# Mutating a minibinder against stress-induced-phosphoprotein 1

The binder covered a mostly helical surface near the C-terminal end of the target sequence, taken from stress-induced-phosphoprotein 1 of Endopterygota. Basic side chains lay there alongside serines, threonines and an aromatic and aliphatic patch.

Target: METAKMINLLKEKGNVALGSENYSEAIDIYTKAIQLDDKNHVLYSNRSAAYVKAGKYEEALQDANKTIELNPTWVKGYSRKGTALSFMQKYTEAISAYSDGK

Starting binder, 92 residues: SMSEEEKEDMKDVIREMGNFLIIILKKVGSPKAEETIKKIRLILKNVNDPKLDLMKAYKYLDKLIDLGKKAVELASGGSTPEEAFKKLLDQQ

A model of the two together, with the target as the first chain:
Amino acid sequence: METAKMINLLKEKGNVALGSENYSEAIDIYTKAIQLDDKNHVLYSNRSAAYVKAGKYEEALQDANKTIELNPTWVKGYSRKGTALSFMQKYTEAISAYSDGK
Amino acid sequence: SMSEEEKEDMKDVIREMGNFLIIILKKVGSPKAEETIKKIRLILKNVNDPKLDLMKAYKYLDKLIDLGKKAVELASGGSTPEEAFKKLLDQQ
């Protein structure tokens, strides 16, 4: 499917930008991919990681919560939430988030 | 669906959580914090075992969550919500 291929290409381009420490670019690319498929939990998970790297912890937490909403059984969503909370120095809440992914 | 993919996700979670807990525990710097770091590092080493299966990955995550609770307790100086409440009562 052409749309699915475009989403995968954007995801891969976002991953390259993230690996190159171009965090603002990675966020923009994942956002474009989300506009094409706003129910794809992996895209929100990737943007959450990029937000953490950019120091935007509240935005990372919002995307982690969306990841969990879209796929409540995917352990990485809870890890994204725990990580965002850890950077916000909310350690007890971070451990609870990691535990919820079990 | 793919058990191998789930196992790799679990390894990523364990590494991410373990590395962050070590950062917290190094700030504490006590002998109990160092003992906890050693236990976390053993888990991080063991998740690289090529014979790791999903069941073992779950068990390592469980153990890591317990060590995380200890890390938070050590970082807060042994205070819990209950102990914080007790301190308030003792001030009266």

All structures and binding effects below were computed, not measured. Each trial mutated the parent, meaning the best design so far. Mutated residues belonged to the binder, and their contact partners to the target.

## Trial 1

p.Asp9Val, p.Glu16Arg and p.Leu21Gln altered helix 1. Asp9 had hydrogen-bonded to target Trp74 and formed a salt bridge with Lys76. Glu16 had paired with Arg80 and contacted Ser79 and Thr83, while Leu21 only grazed Ile95.

The variant was predicted to bind far worse and could not be placed reliably. Removing acids from a basic surface, and setting arginine opposite arginine, probably contributed.

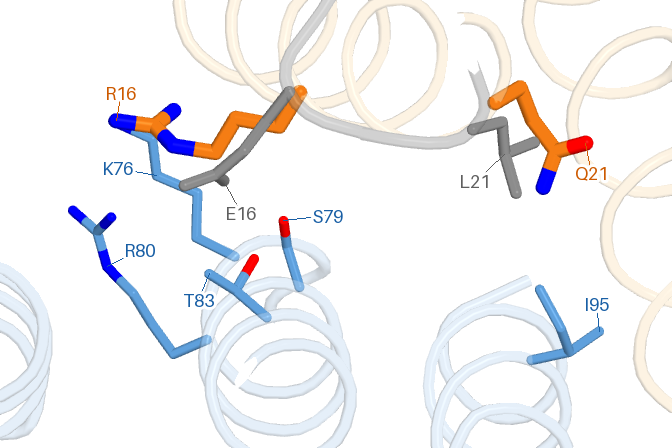
p.Glu16Arg and p.Leu21Gln, laid onto the parent's pose near target Lys76, Arg80 and Ile95, with old side chains gray, new ones orange and target residues blue. In every panel, a dashed line is a polar contact in that particular model; the text goes by what most predictions agree on, which may be fewer bonds.

## Trial 2

p.Asp9Tyr and p.Glu16Asp changed the same partners of target Lys76 and Arg80. In helix 3, p.Lys69Glu replaced a lysine that brushed Ile95.

The variant scored level with the parent, which was kept. In a shifted pose, Tyr9 packed against Trp74 and Lys76, Asp16 retained the Ser79 and Arg80 bonds, and Glu69 hydrogen-bonded to Ser99. Aromatic packing may have offset the lost salt bridge.

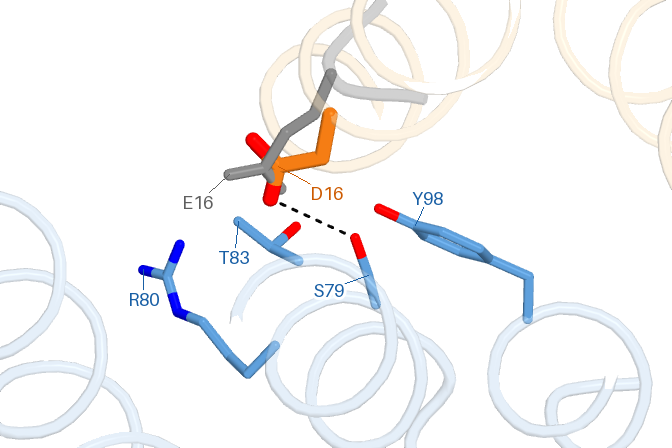
p.Glu16Asp beside target Ser79, Arg80, Thr83 and Tyr98.

## Trial 3

In helix 3, p.Asp62Ser removed a salt-bridge partner of target Lys102, and p.Gly68Ala added a methyl group at the edge of Ile95.

Predicted binding was worse. Ser62 had no lasting contact, Ala68 still hardly reached Ile95, and binder Glu16 lost Ser79 and Thr83. Either the missing charge or the added bulk could have disturbed the fit.

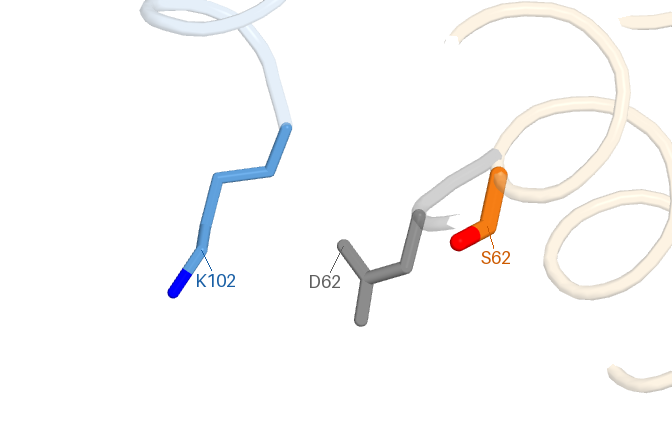
p.Asp62Ser beside target Lys102.

## Trial 4

p.Asp9Arg reversed the charge facing target Lys76, p.Phe20Leu removed a ring lying against Ser86 and Tyr91, and p.Gly68Asn added a side chain near Ile95.

This design scored far below the parent, with no dependable pose. Repulsion from Lys76 and reduced packing were plausible but unconfirmed causes.

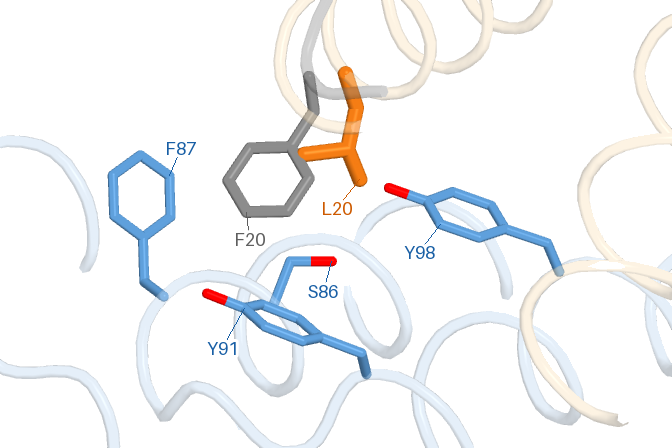
p.Phe20Leu, laid onto the parent's pose near target Ser86, Phe87, Tyr91 and Tyr98.

## Trial 5

p.Val13Tyr enlarged a helix 1 residue nestled against target Val75, Lys76 and Ser79. p.Ile24Val shortened a contact with Tyr91, and p.Asp62Ser again removed the acid facing Lys102.

The combination was predicted to bind far better and became the parent. Tyr13 packed on Ser79 and hydrogen-bonded to the Tyr98 backbone, while Val24 and Ser62 made no steady contact. The pose shifted, bringing binder Phe20 onto Ala94 and Ile95, and binder Ile23 onto Tyr91. This broader hydrophobic contact may have helped, although a similar shift in trial 2 brought no net gain.

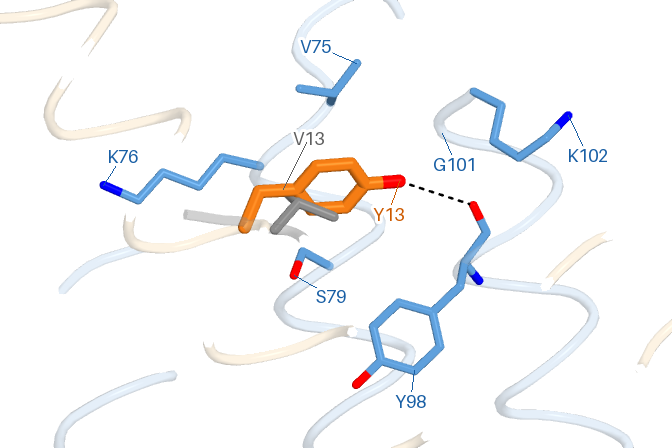
p.Val13Tyr among target Val75, Lys76, Ser79 and Tyr98.

## Trial 6

p.Asp9Ser and p.Asp12Phe replaced the helix 1 acids paired with target Lys76. In helix 3, p.Val72Ala trimmed a residue resting on Thr92.

The result fell far below the parent. Ser9 disengaged and Ala72 barely reached Thr92. Phe12 packed along Lys76, Ser79 and Arg80, but binder Glu16 lost its bonds to Ser79 and Arg80. The new packing apparently could not replace the charge pairing.

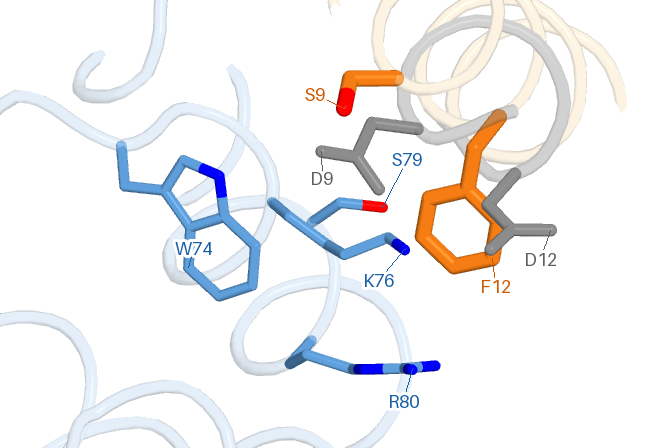
p.Asp12Phe and p.Asp9Ser near target Trp74, Lys76, Ser79 and Arg80.

## Trial 7

p.Tyr13Leu removed the hydroxyl bonded to the target's Tyr98 backbone. In helix 3, p.Tyr58Arg replaced a residue grazing Lys102, and p.Val72Ile enlarged the one on Thr92.

Far worse binding was predicted. Leu13 packed on Val75, Ser79 and Tyr98, Ile72 moved to Ile95, and Arg58 found no stable partner. The pose shifted and broke the salt bridges from binder Asp12 and Glu16, a likely cost.

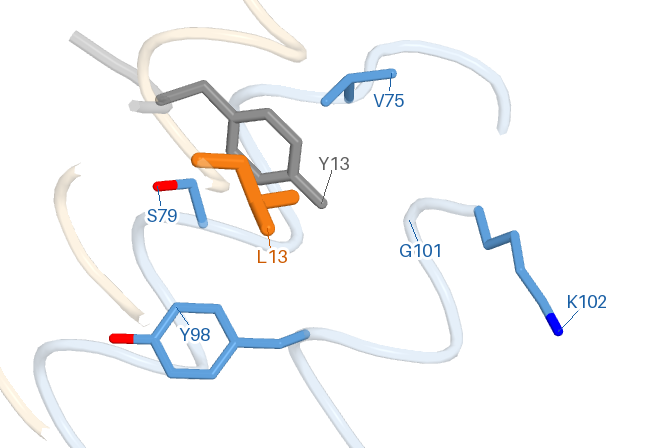
p.Tyr13Leu among target Val75, Ser79 and Tyr98.

## Trial 8

p.Lys27Tyr changed a helix 1 residue lying on target Tyr91, and p.Ile65Met a helix 3 residue against Tyr98 and Ser99.

The pair scored far below the parent. Tyr27 still met Tyr91, Met65 packed on Ile95 and Tyr98, and binder Asp9 stopped packing on Lys76. Flexible methionine may have fitted less snugly than branched isoleucine, but these modest changes did not explain so large a drop.

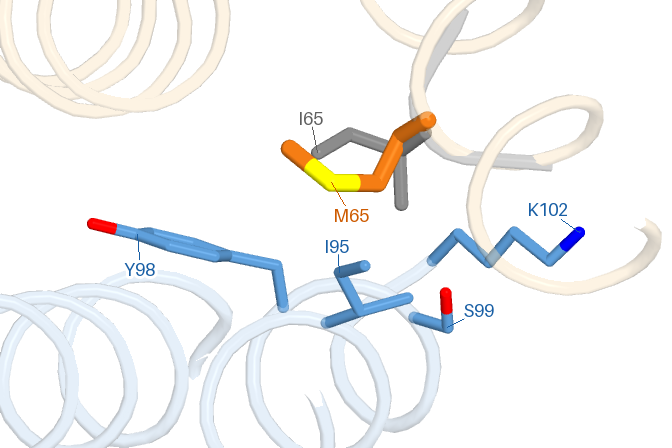
p.Ile65Met near target Ile95, Tyr98, Ser99 and Lys102.

## Trial 9

p.Tyr13Val restored the original residue in place of the tyrosine contacting target Ser79 and Tyr98. p.Gln91Glu changed a binder helix 4 position with no steady target contact.

Predicted to bind far better, this variant became the parent, carrying Val24 and Ser62 forward. Val13 again packed on Val75, Lys76 and Ser79, and binder Tyr58 reached Val75. Glu91 stayed off the interface. Compact valine may have fitted better, or the extra negative charge may have suited the basic surface. Either way, the gain in trial 5 was hard to credit to Tyr13.

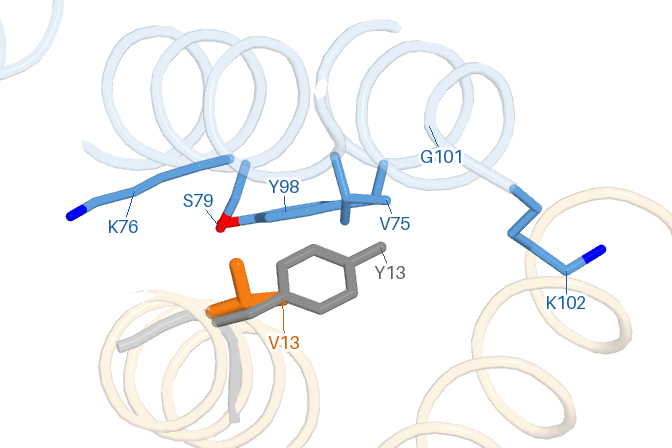
p.Tyr13Val among target Val75, Lys76, Ser79 and Tyr98.

## Trial 10

p.Glu16Tyr replaced the acid that bridged to target Arg80 and hydrogen-bonded to Ser79 and Thr83. p.Lys69Ile changed a residue now packed on Ile95.

The design was predicted to bind far worse. Tyr16 packed on Ser79 and Arg80 and hydrogen-bonded to Arg80 and Tyr98, while Ile69 met Ile95 and Ser99. However, the salt bridge was gone, binder Val13 left Ser79, and binder Phe20 left Tyr91. The rigid ring may have been awkward here.

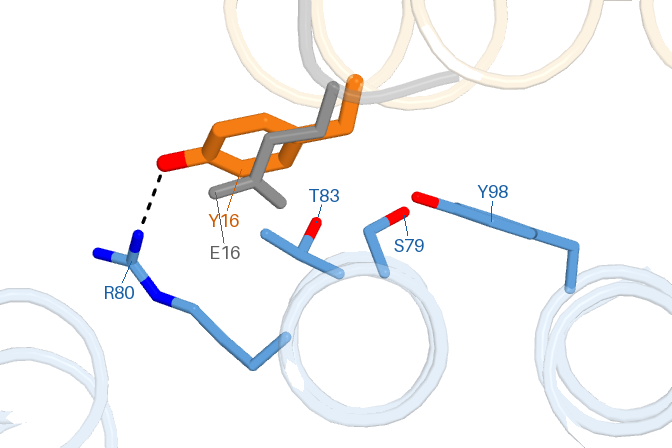
p.Glu16Tyr beside target Ser79, Arg80, Thr83 and Tyr98.

## Trial 11

p.Glu16Asn neutralized the partner of target Arg80, and p.Gly68Phe added a ring near Ile95. p.Phe20Leu shrank a side chain spanning Ser86, Tyr91, Ala94, Ile95 and Tyr98.

Together they scored far below the parent. In a shifted pose, Asn16 touched only Tyr98, Leu20 only Tyr91, and Phe68 packed on Ile95. Binder Asp12 also lost Lys76, so both the charged and hydrophobic regions seemed to suffer.

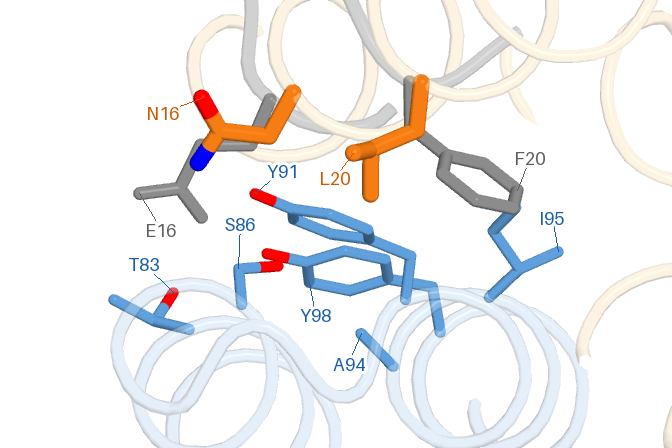
p.Phe20Leu and p.Glu16Asn near target Thr83, Tyr91 and Tyr98, with the parent laid onto the new pose.

## Trial 12

p.Phe20Leu again removed the ring spanning the target's hydrophobic patch, this time with p.Lys27Arg, which changed a residue lying on Tyr91.

The prediction was for worse binding. Arg27 kept the Tyr91 contact. Leu20 held Ala94, Ile95 and Tyr98 but lost Ser86 and Tyr91, suggesting that leucine was too small to cover the patch.

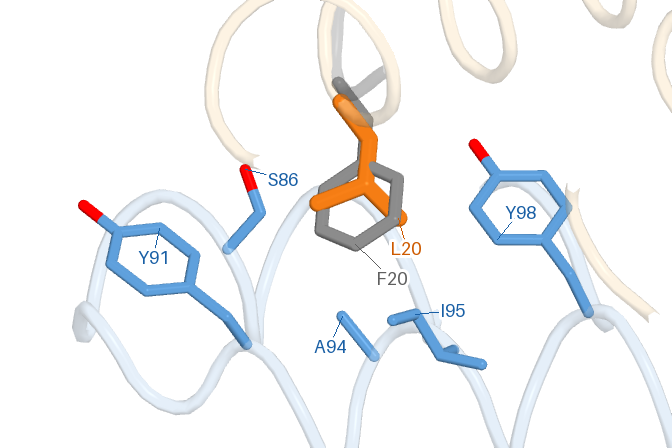
p.Phe20Leu among target Ser86, Tyr91, Ala94, Ile95 and Tyr98.

## Trial 13

p.Glu16Met removed the charge facing target Arg80, and p.Lys27Ala cut back a Tyr91 contact. p.Asp66Glu lengthened a helix 3 acid paired with Lys102.

Predicted binding was about unchanged, and the parent stayed. Met16 packed on Ser79 and Arg80, its backbone hydrogen-bonding to Tyr98, while Ala27 lost contact. Glu66 kept the salt bridge and added a hydrogen bond to Ser99. These gains perhaps balanced the losses, which included binder Phe20's contact with Tyr91. An acid at position 16 was evidently not indispensable.

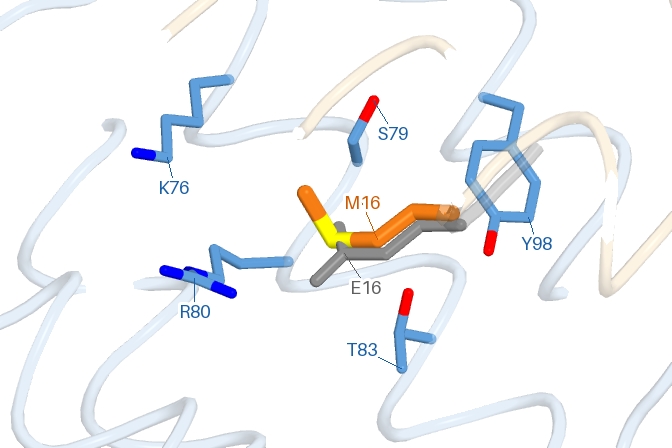
p.Glu16Met beside target Lys76, Ser79, Arg80 and Tyr98.

## Trial 14

p.Glu16Lys reversed the charge opposite target Arg80, and p.Phe20Tyr added a hydroxyl to the ring on the hydrophobic patch.

The variant scored far below the parent. It adopted a different pose, with Lys16 just brushing Phe87 and Tyr20 lacking steady contact. Charge repulsion would fit trial 1, although the cost of burying a hydroxyl could also have contributed.

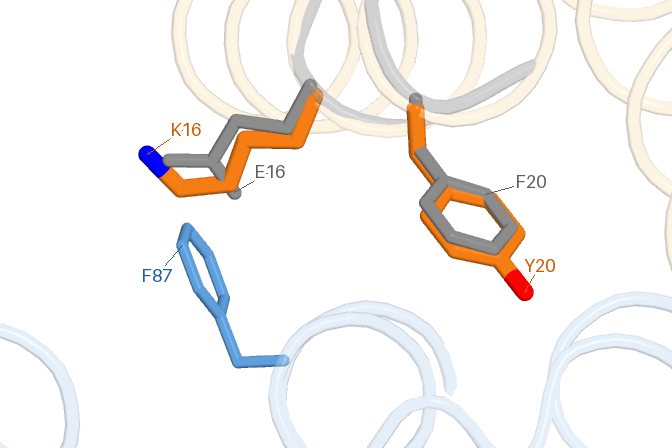
p.Phe20Tyr and p.Glu16Lys with target Phe87, the parent laid onto the new pose.

## Trial 15

p.Ile23Val shortened a helix 1 contact with target Tyr91. p.Ser62Tyr enlarged a residue now touching Lys102, and p.Asp66Asn neutralized that lysine's salt-bridge partner.

The design scored on a par with the parent and was not adopted. Val23 still reached Tyr91. Tyr62 packed on Ser99 and Lys102 and hydrogen-bonded to their backbones, while Asn66 bonded to Ser99. Neutral contacts seemed able to replace the charge pair at this edge.

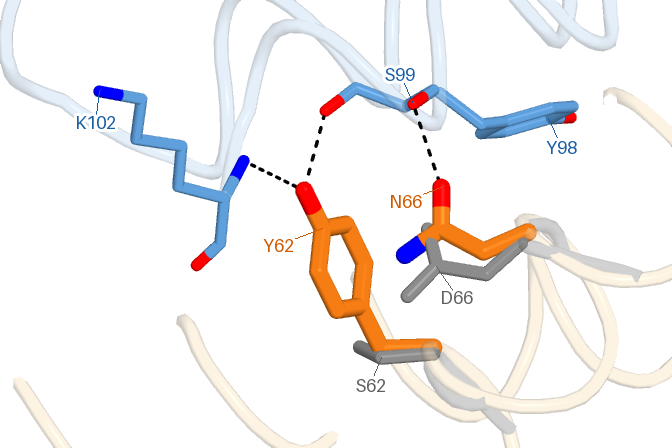
p.Ser62Tyr and p.Asp66Asn near target Tyr98, Ser99 and Lys102.

## Trial 16

p.Asp9Gly removed the side chain contacting target Trp74 and Lys76. p.Gly68Tyr and p.Lys69Met changed neighbors that respectively grazed and packed on Ile95.

Binding was predicted to be far worse, and no trustworthy pose emerged. Glycine may have loosened helix 1 besides losing the salt bridge, and tyrosine may have crowded position 68.

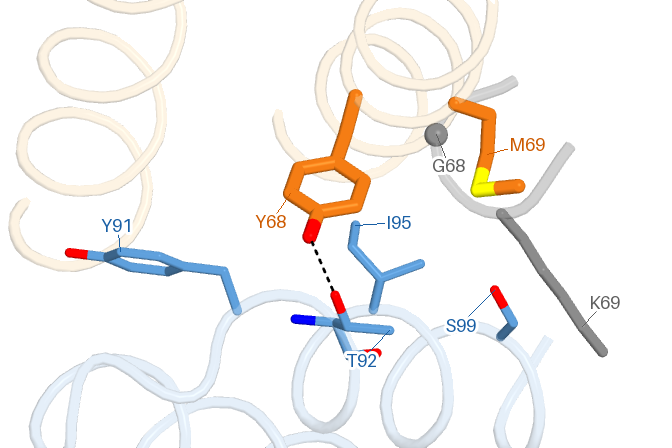
p.Gly68Tyr and p.Lys69Met near target Tyr91, Thr92, Ile95 and Ser99.

## Trial 17

p.Ile23Leu reshaped a contact with target Tyr91, and p.Val72Ser made polar a residue that only skimmed Thr92 and Ile95.

The variant scored about the same as the parent, which was retained. Both new residues kept their predecessors' contacts, although binder Phe20 lost Tyr91. These peripheral positions appeared tolerant of such changes.

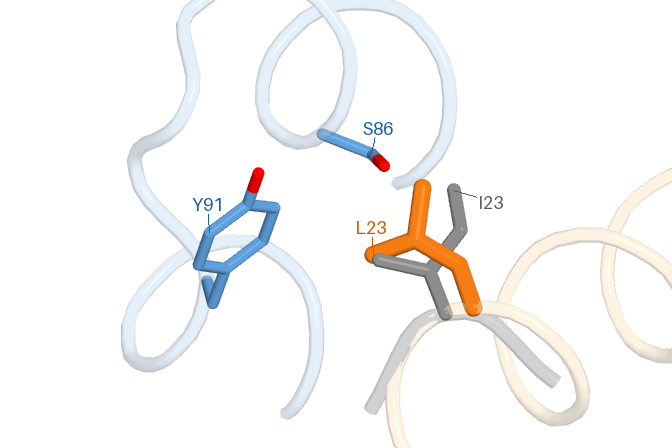
p.Ile23Leu beside target Ser86 and Tyr91.

## What the predictions favored

The best design came from trial 9. It carried p.Ile24Val, p.Asp62Ser and p.Gln91Glu, had a confidently modelled interface, and was predicted to bind far better than the start. None of these mutations was tested alone, and their own contacts did not explain the gain.

Final binder: SMSEEEKEDMKDVIREMGNFLIIVLKKVGSPKAEETIKKIRLILKNVNDPKLDLMKAYKYLSKLIDLGKKAVELASGGSTPEEAFKKLLDEQ

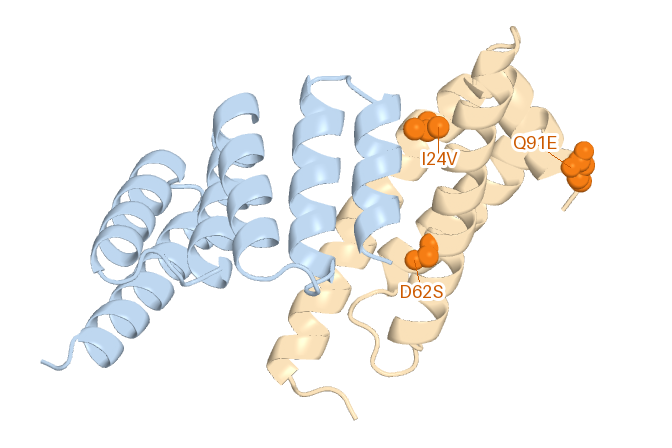
The final complex, with the target pale blue, the binder pale orange and side chains differing from the start as orange spheres.

The predictions favored acids along helix 1: binder Asp9 and Asp12 against target Lys76, and Glu16 against Arg80, with compact Val13 between them. Tyrosine at 9, and aspartate or methionine at 16, were tolerated alongside other mutations.

On the hydrophobic patch, they favored binder Phe20 across target Tyr91, Ala94, Ile95 and Tyr98. Binder Met17 and Ile65 supported it on Tyr98, as did an aliphatic residue at 23 on Tyr91. The edge at target Lys102 accepted either an acid or neutral hydrogen-bonding partners.

Because mutations came in groups, the warnings remained inferences. The predictions argued against positive charge at binder positions 9 or 16, stripping the acids from target Lys76 together, replacing binder Phe20 with leucine or tyrosine, and adding a side chain at binder Gly68.